A helical minibinder for the Sushi domain of mouse complement C1s-1

A tyrosine on a β-strand, offering both a ring to pack against and a hydroxyl for hydrogen bonding, marks the site studied here on the Sushi domain of mouse complement C1s-1 subcomponent. All structures and effects on binding are computed, and none has been tested experimentally.

The target sequence is ISCAKKITANSTWEPDKAKYVFKDVVKITCVDGFEVVEGHVSSTSYYSTCQSDGQWSNSGLKCQP

The starting minibinder, of 94 residues, is SRALRIANTLIENILSLIQEGVSRRRVRRVFEEKAKNAPPKKKVAYRRFAREVRKARSGEEVARRLKRAFREGERAGRAQAYLDALFAVSMELQ

Structure prediction before any mutation:
């Protein structure tokens, strides 16, 4: 199972790989001036996992001003 | 918590590397080396995880101890620093 690198606005991904497989974890960091909000909590980064269905976890999160 | 789910995945990935031949001593040393240049909050996380690896007698015990340490760090309000530490070490070991 592999996950495609998703282009996410206003953010950077690490590690940057040609291919992501099941259980790979990436850290998504917002560019300056942007944040991700989850409920009542905001932060400058979040993590995502390549899931068994080929989809990234936390796909509803995004970096916003 | 979502933070705990991420931490568990990172810890299981470290366990898998140990099962594939990465020594527990190397895992401990990577946590220690990263602690040297870390900001204070991350330094605490790296050192705590290194201590837990040092005390463990098997790869499975490493996983259990790191998960426990993460939960304690999360309760203390340090989930992000602890996740960052686990992530950095997981990447270095791969």
């Amino acid at each position: 199972i592999s996950c495609a690198k998703k282009i996410t606005a206003n953010s950077t991904w690490e590690p940057d790989k040609a291919k992501y497989v099941f259980k790979d974890v990436v850290k998504i960091t917002c560019v300056d001036g942007f944040e991700v909000v989850e409920g009542h909590v905001s932060s400058t980064s979040y993590y995502s996992t390549c899931q068994s269905d080929g989809q990234w976890s936390n796909s509803g999160l995004k970096c916003q001003p | 918590s979502r933070a705990l789910r991420i931490a568990n995945t990172l810890i299981e990935n470290i366990l898998s590397l140990i099962q594939e031949g990465v020594s527990r001593r190397r895992v401990r040393r990577v946590f220690e080396e990263k602690a040297k240049n870390a900001p204070p909050k991350k330094k605490v996380a790296y050192r705590r995880f290194a201590r837990e690896v040092r005390k463990a007698r098997s790869g499975e015990e490493v996983a259990r101890r790191l998960k426990r340490a993460f939960r304690e760090g999360e309760r203390a309000g340090r989930a992000q620093a602890y996740l960052d530490a686990l992530f950095a070490v997981s990447m270095e070991l791969q």

This tyrosine, target Tyr47, is initially surrounded by binder Ile6 from helix 1 and Leu83, Asp84 and Phe87 from helix 5. Each candidate introduces substitutions into the binder, starting from the best design so far, and is compared with that design.

The candidate with Thr9→Gln, Gln80→Asp and Leu83→Trp is predicted to bind far worse. Originally, Thr9 rests on target Lys23 and Val25, Gln80 hydrogen-bonds to target Ser45, and Leu83 lies against target Tyr47. The candidate cannot be placed reliably on the target, so the cause remains unresolved.

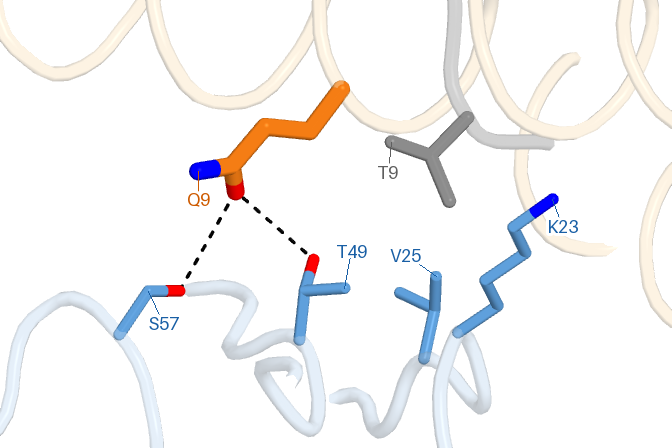
Thr9→Gln near target Lys23, Val25 and Thr49, with the old side chain gray, the new one orange and target residues blue. Only one of the repeated predictions is pictured each time, with dashes for its possible hydrogen bonds; the text counts only contacts that most of the models share.

With Leu83→Met and Asp84→Asn, binding is expected to fall sharply. Both new side chains keep their contact with target Tyr47, but neutral Asn84 loses the salt bridge to target Lys27. Either the missing charge or methionine's greater flexibility could be responsible.

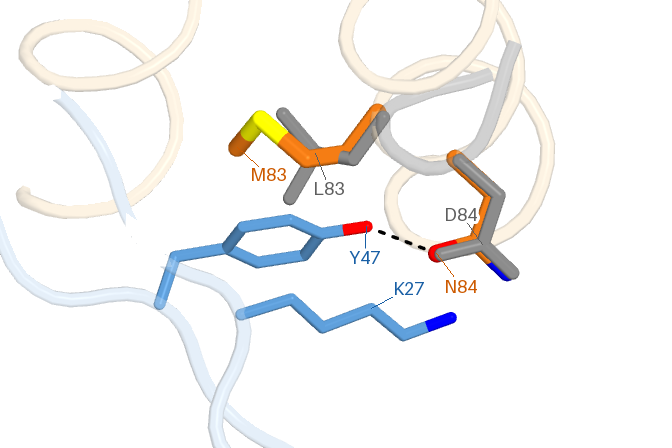
Leu83→Met and Asp84→Asn beside target Lys27 and Tyr47.

The predicted effect of Thr9→Ser, Ser16→Glu and Gln80→Arg is favorable. Ser9 trades packing against target Val25 for a hydrogen bond to target Thr49, while position 16 makes no lasting contact. Arg80 keeps the bond to target Ser45, adds one to its backbone and lies against target Tyr47. These gains apparently outweigh placing a positive charge near target Lys27, which loses its salt bridge with binder Asp84. All three substitutions are carried forward.

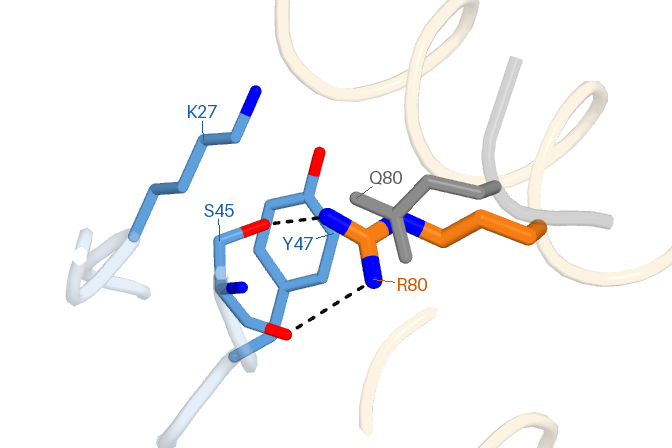
Gln80→Arg beside target Lys27, Ser45 and Tyr47.

The Glu12→Asp and Asp84→Phe candidate is modelled as a much weaker binder. Glu12 only grazes target Lys23, whereas Asp84 hydrogen-bonds to target Tyr47, which a phenyl ring cannot do. Position 84 is thus the likelier cause, although no dependable complex emerges to check this.

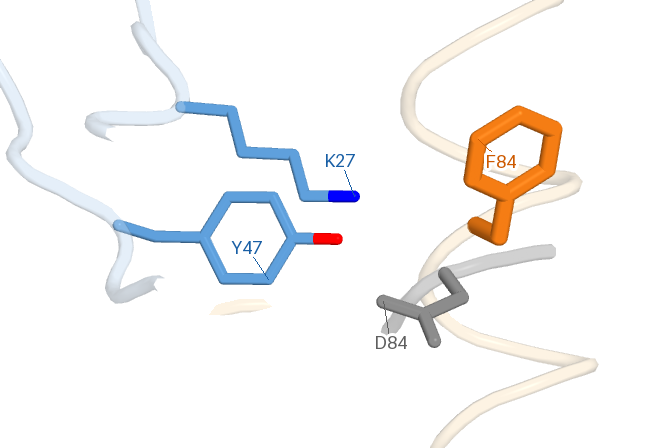
Asp84→Phe beside target Lys27 and Tyr47.

Once Arg2→Gln and Phe87→Tyr are introduced, binding is expected to increase. Position 2, early in helix 1, exchanges a salt bridge with target Glu38 for packing against target Asn58. Tyr87 packs less widely than phenylalanine but stays on target Lys27 and Tyr47 and hydrogen-bonds to the backbone of target Glu14, plausibly anchoring the ring. Both substitutions are retained.

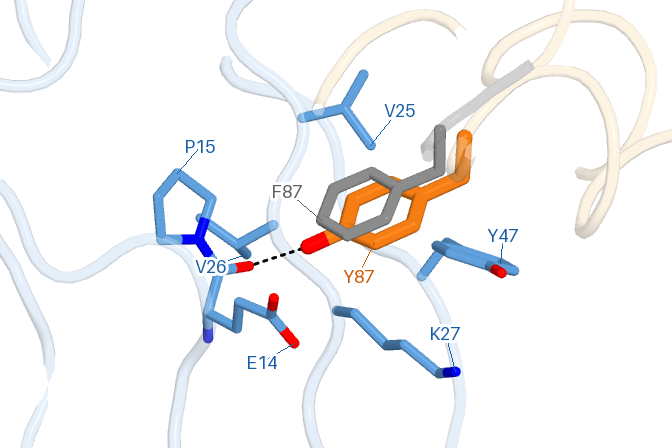
Phe87→Tyr among target Glu14, Pro15, Val25, Lys27 and Tyr47.

For Arg5→Trp and Ile6→Ala in helix 1, the computed effect is strongly unfavorable. Trp5 still meets target Thr49 but loses arginine's hydrogen bond to target Gln51. Ile6 fits against target Val25, Tyr47, Ser48 and Thr49, a surface that alanine scarcely reaches. The hydrogen bonds from binder Ser9 and Asn13 also disappear, suggesting a poorly seated helix.

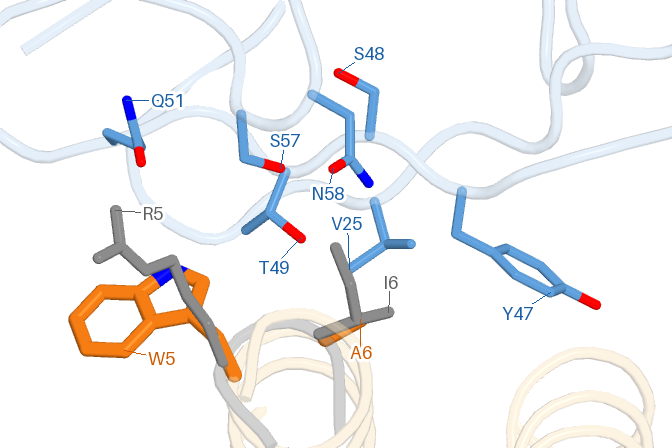
Arg5→Trp and Ile6→Ala near target Val25, Tyr47, Thr49 and Gln51.

Pairing Gln2→Tyr with Ile6→Ala gives far weaker predicted binding. No trustworthy arrangement is found, so the fate of the contact with target Asn58 is unknown. The recurrence of Ala6 suggests that isoleucine's hydrophobic bulk matters, though neither candidate isolates it.

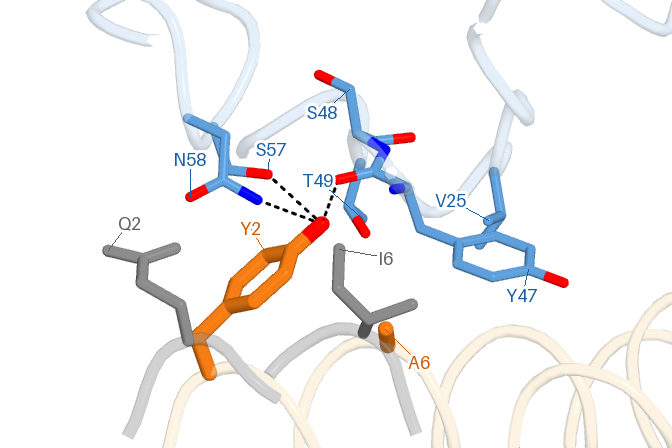
Gln2→Tyr and Ile6→Ala near target Val25, Tyr47, Thr49 and Asn58.

With Arg5→Asn and Arg80→Gln, binding is expected to decrease. Asn5 no longer holds target Thr49 or Gln51, and Gln80 only brushes target Ser45 and Tyr47. Both amides seem too short to replace arginine.

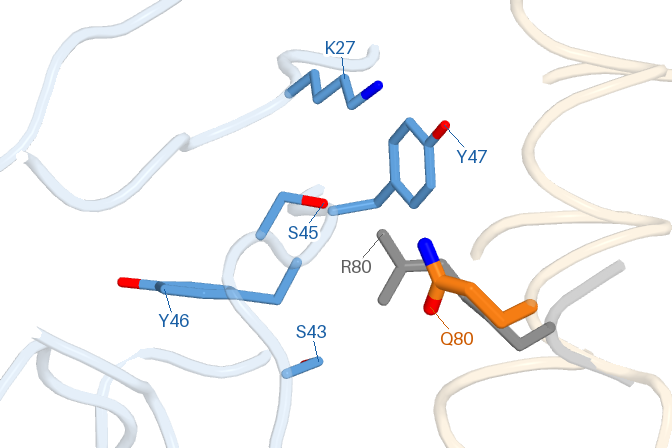
Arg80→Gln near target Lys27, Ser45 and Tyr47.

The modelled effect of Ser9→Thr and Tyr87→Phe is unfavorable. These reversions restore packing against target Val25, and binder Asp84 regains its salt bridge, but their hydrogen bonds to target Thr49 and Glu14 vanish, as do the contacts of binder Arg5. Broader packing apparently does not compensate.

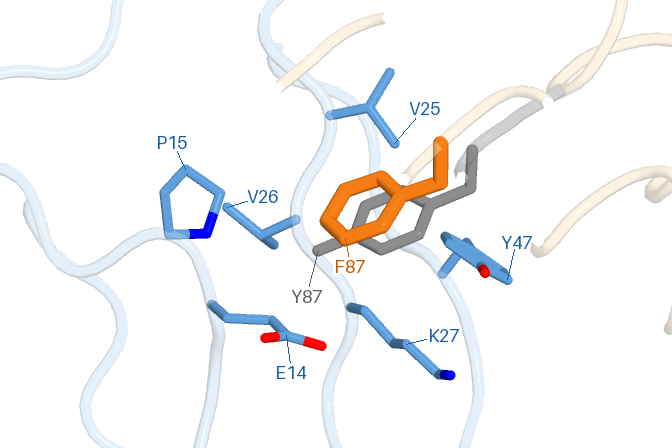
Tyr87→Phe among target Glu14, Val25, Lys27 and Tyr47.

The candidate carrying Ala76→Gln and Arg80→Gln is predicted to bind worse. Position 76, in helix 4, engages the target in neither form, while Gln80 loses the bonds to target Ser45 and most of the contact with target Tyr47. This points more directly to the value of Arg80.

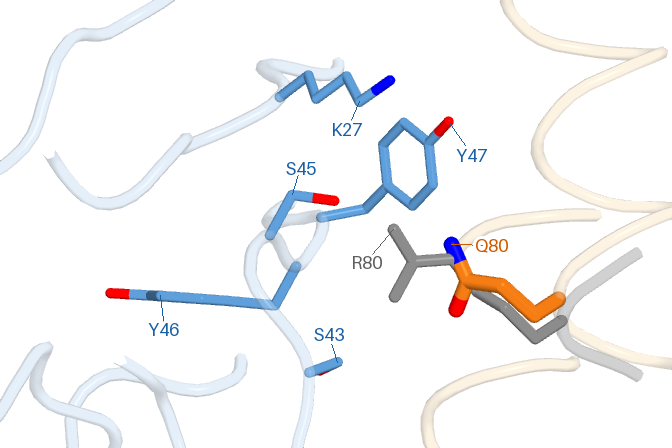
Arg80→Gln beside target Ser43, Ser45 and Tyr47.

After Ile6→Arg and Tyr87→Glu, binding is expected to drop steeply. Charged side chains replace residues that both pack against target Tyr47. Burying those charges would probably be costly, but the modelled complex is too uncertain to reveal new contacts.

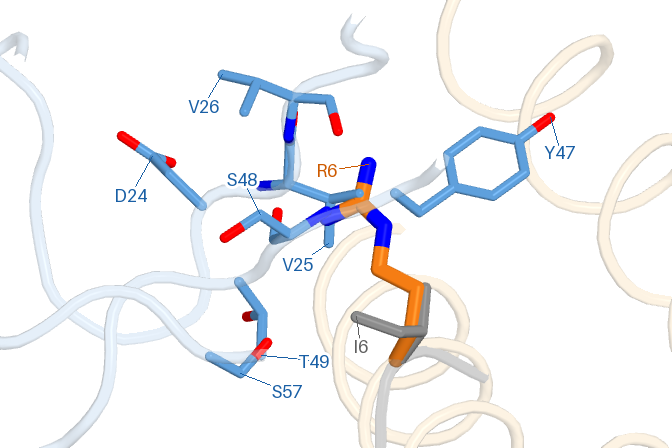
Ile6→Arg, overlaid on the earlier design's pose, near target Val25, Tyr47 and Thr49.

The predicted effect of Leu10→Ile and Asn13→Thr in helix 1 is highly unfavorable. Ile10 preserves packing against target Val25, but Thr13 loses the hydrogen bond to the backbone of target Lys23, and binder positions 2, 5 and 6 lose some packing. Both replacements are β-branched, which may also unsettle the helix.

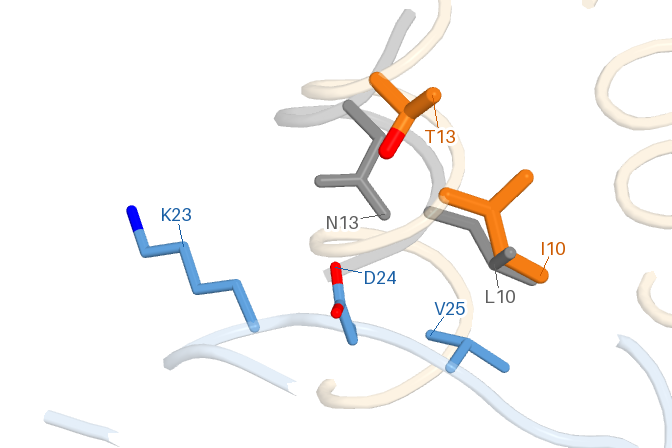
Leu10→Ile and Asn13→Thr near target Lys23, Asp24 and Val25.

The Ile11→Val and Glu12→Tyr candidate is predicted to bind better. Position 11 has no persistent target contact before or after. Tyr12 settles against target Lys23, which glutamate hardly touched, suggesting that a ring suits the lysine's long aliphatic stem. This candidate becomes the best design so far.

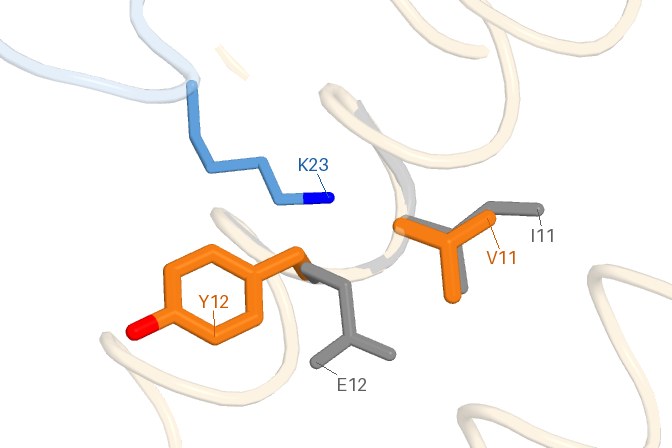
Ile11→Val and Glu12→Tyr with target Lys23.

With Gln2→Arg, Lys41→Arg and Arg54→Glu, binding is expected to stay about level. Arg2 swaps contact with target Asn58 for the salt bridge to target Glu38, seemingly an even trade, and the two helix 3 positions form no stable target contacts. None is kept.

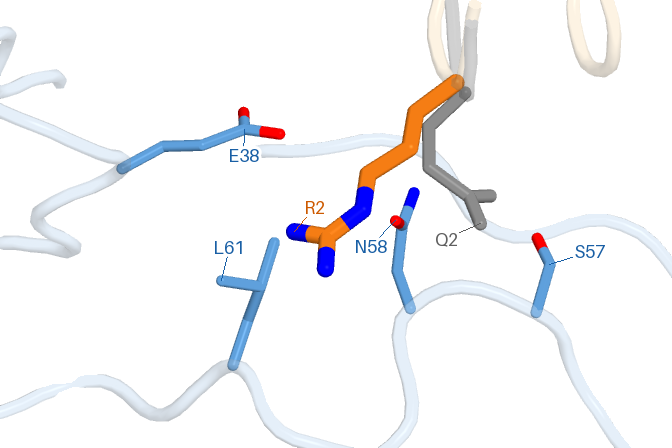
Gln2→Arg near target Glu38, Asn58 and Leu61.

The computed effect of Gln2→Arg and Ser9→Thr is strongly unfavorable. Arg2 again pairs with target Glu38. Thr9 touches target Lys23, Val25 and Thr49 but lacks serine's hydrogen bond, and binder Arg5 loses target Thr49 and Gln51. Since Arg2 is tolerated in the preceding candidate, threonine's extra methyl group is the likelier cause.

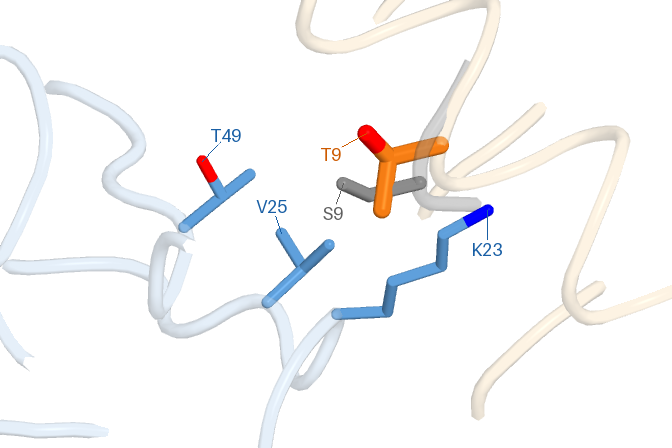
Ser9→Thr beside target Lys23, Val25 and Thr49.

Combining Gln2→Arg, Gln19→Glu and Arg57→Glu leaves predicted binding about the same. The bridge to target Glu38 returns without evident benefit, while binder positions 19, in helix 1, and 57, in a loop, have no regular partner on the target. The substitutions are set aside.

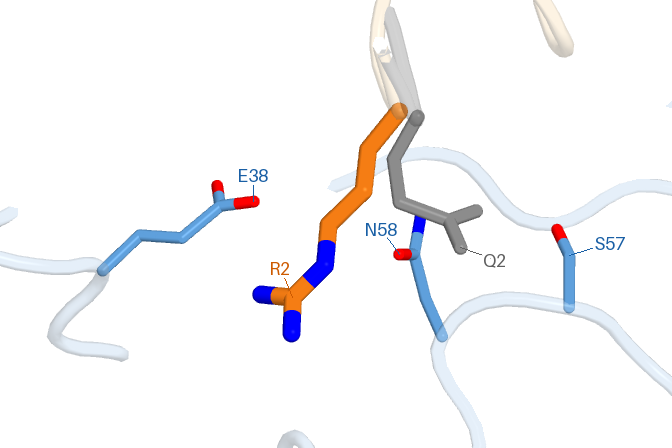
Gln2→Arg near target Glu38, Ser57 and Asn58.

Once Gln19→Glu and Arg54→Glu are made, binding is expected to remain roughly unchanged. Neither position engages the target in either form, which probably explains the tolerance of added negative charge. Neither substitution is adopted.

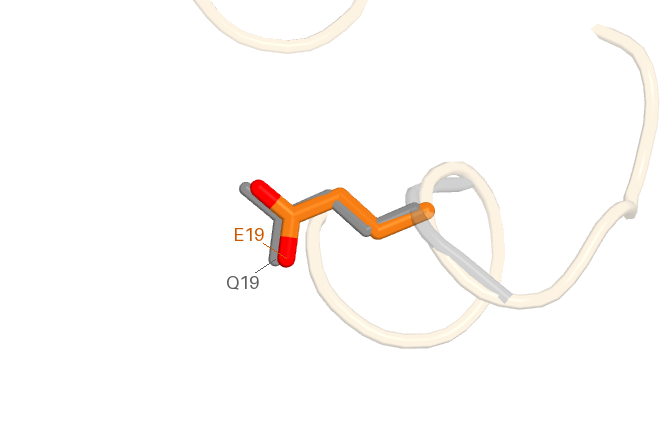
Gln19→Glu, with no target residue close enough to be drawn.

The modelled effect of Arg5→Tyr and Leu10→Met is essentially neutral. Tyr5 lies across target Thr49, Gln51 and Ser57 without arginine's hydrogen bond, and Met10 reaches target Tyr47 as well as Val25. Binder Gln2 and Ile6 lose packing, perhaps cancelling these gains, and the candidate is not retained.

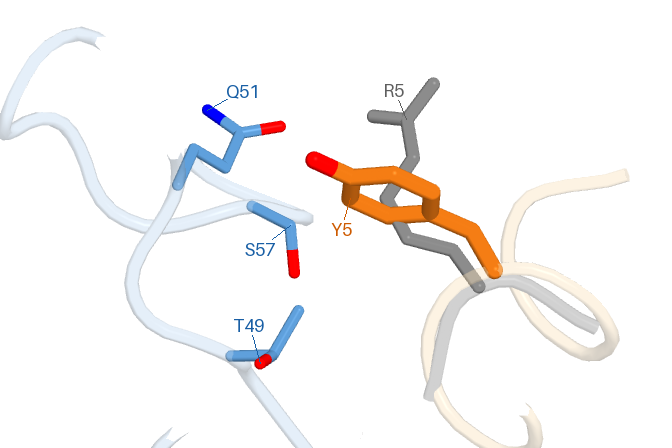
Arg5→Tyr near target Thr49, Gln51 and Ser57.

The best design overall carries Arg2→Gln, Thr9→Ser, Ile11→Val, Glu12→Tyr, Ser16→Glu, Gln80→Arg and Phe87→Tyr. It is predicted to bind far better than the start, through a confidently modelled interface.

Its sequence is SQALRIANSLVYNILELIQEGVSRRRVRRVFEEKAKNAPPKKKVAYRRFAREVRKARSGEEVARRLKRAFREGERAGRARAYLDALYAVSMELQ

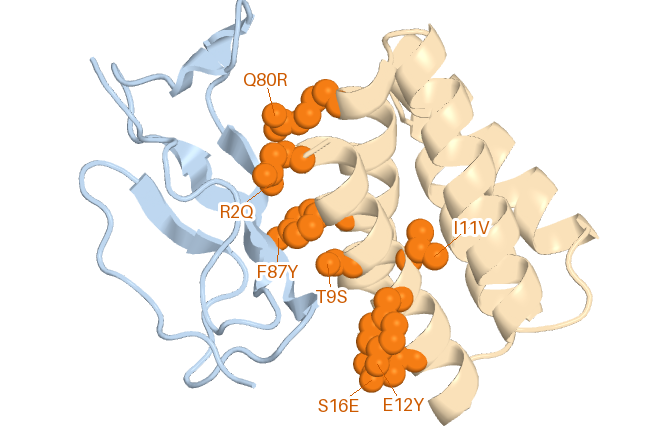
The final complex, with the target pale blue, the binder pale orange and side chains that differ from the start as orange spheres.

The predictions favor a binder that encloses target Tyr47 and surrounds this packing with hydrogen bonds, although no substitution is examined alone. On helix 5, they favor a long Arg80 reaching target Ser45, aliphatic Leu83 and acidic Asp84 against target Tyr47, and Tyr87 bonding to the backbone of target Glu14. On helix 1, they favor a bulky hydrophobic Ile6, a small Ser9 bonding to target Thr49, and an aromatic Tyr12 and polar Asn13 engaging target Lys23.

Binder position 2 accommodates glutamine or arginine, and positions 5 and 10 accept tyrosine and methionine together, while the charge changes tried at 19, 54 and 57 make little predicted difference. The models argue against shrinking or charging position 6, placing threonine at 9 or 13, shortening Arg80, removing the carboxylate at 84, and giving up the hydroxyl-bearing ring at 87.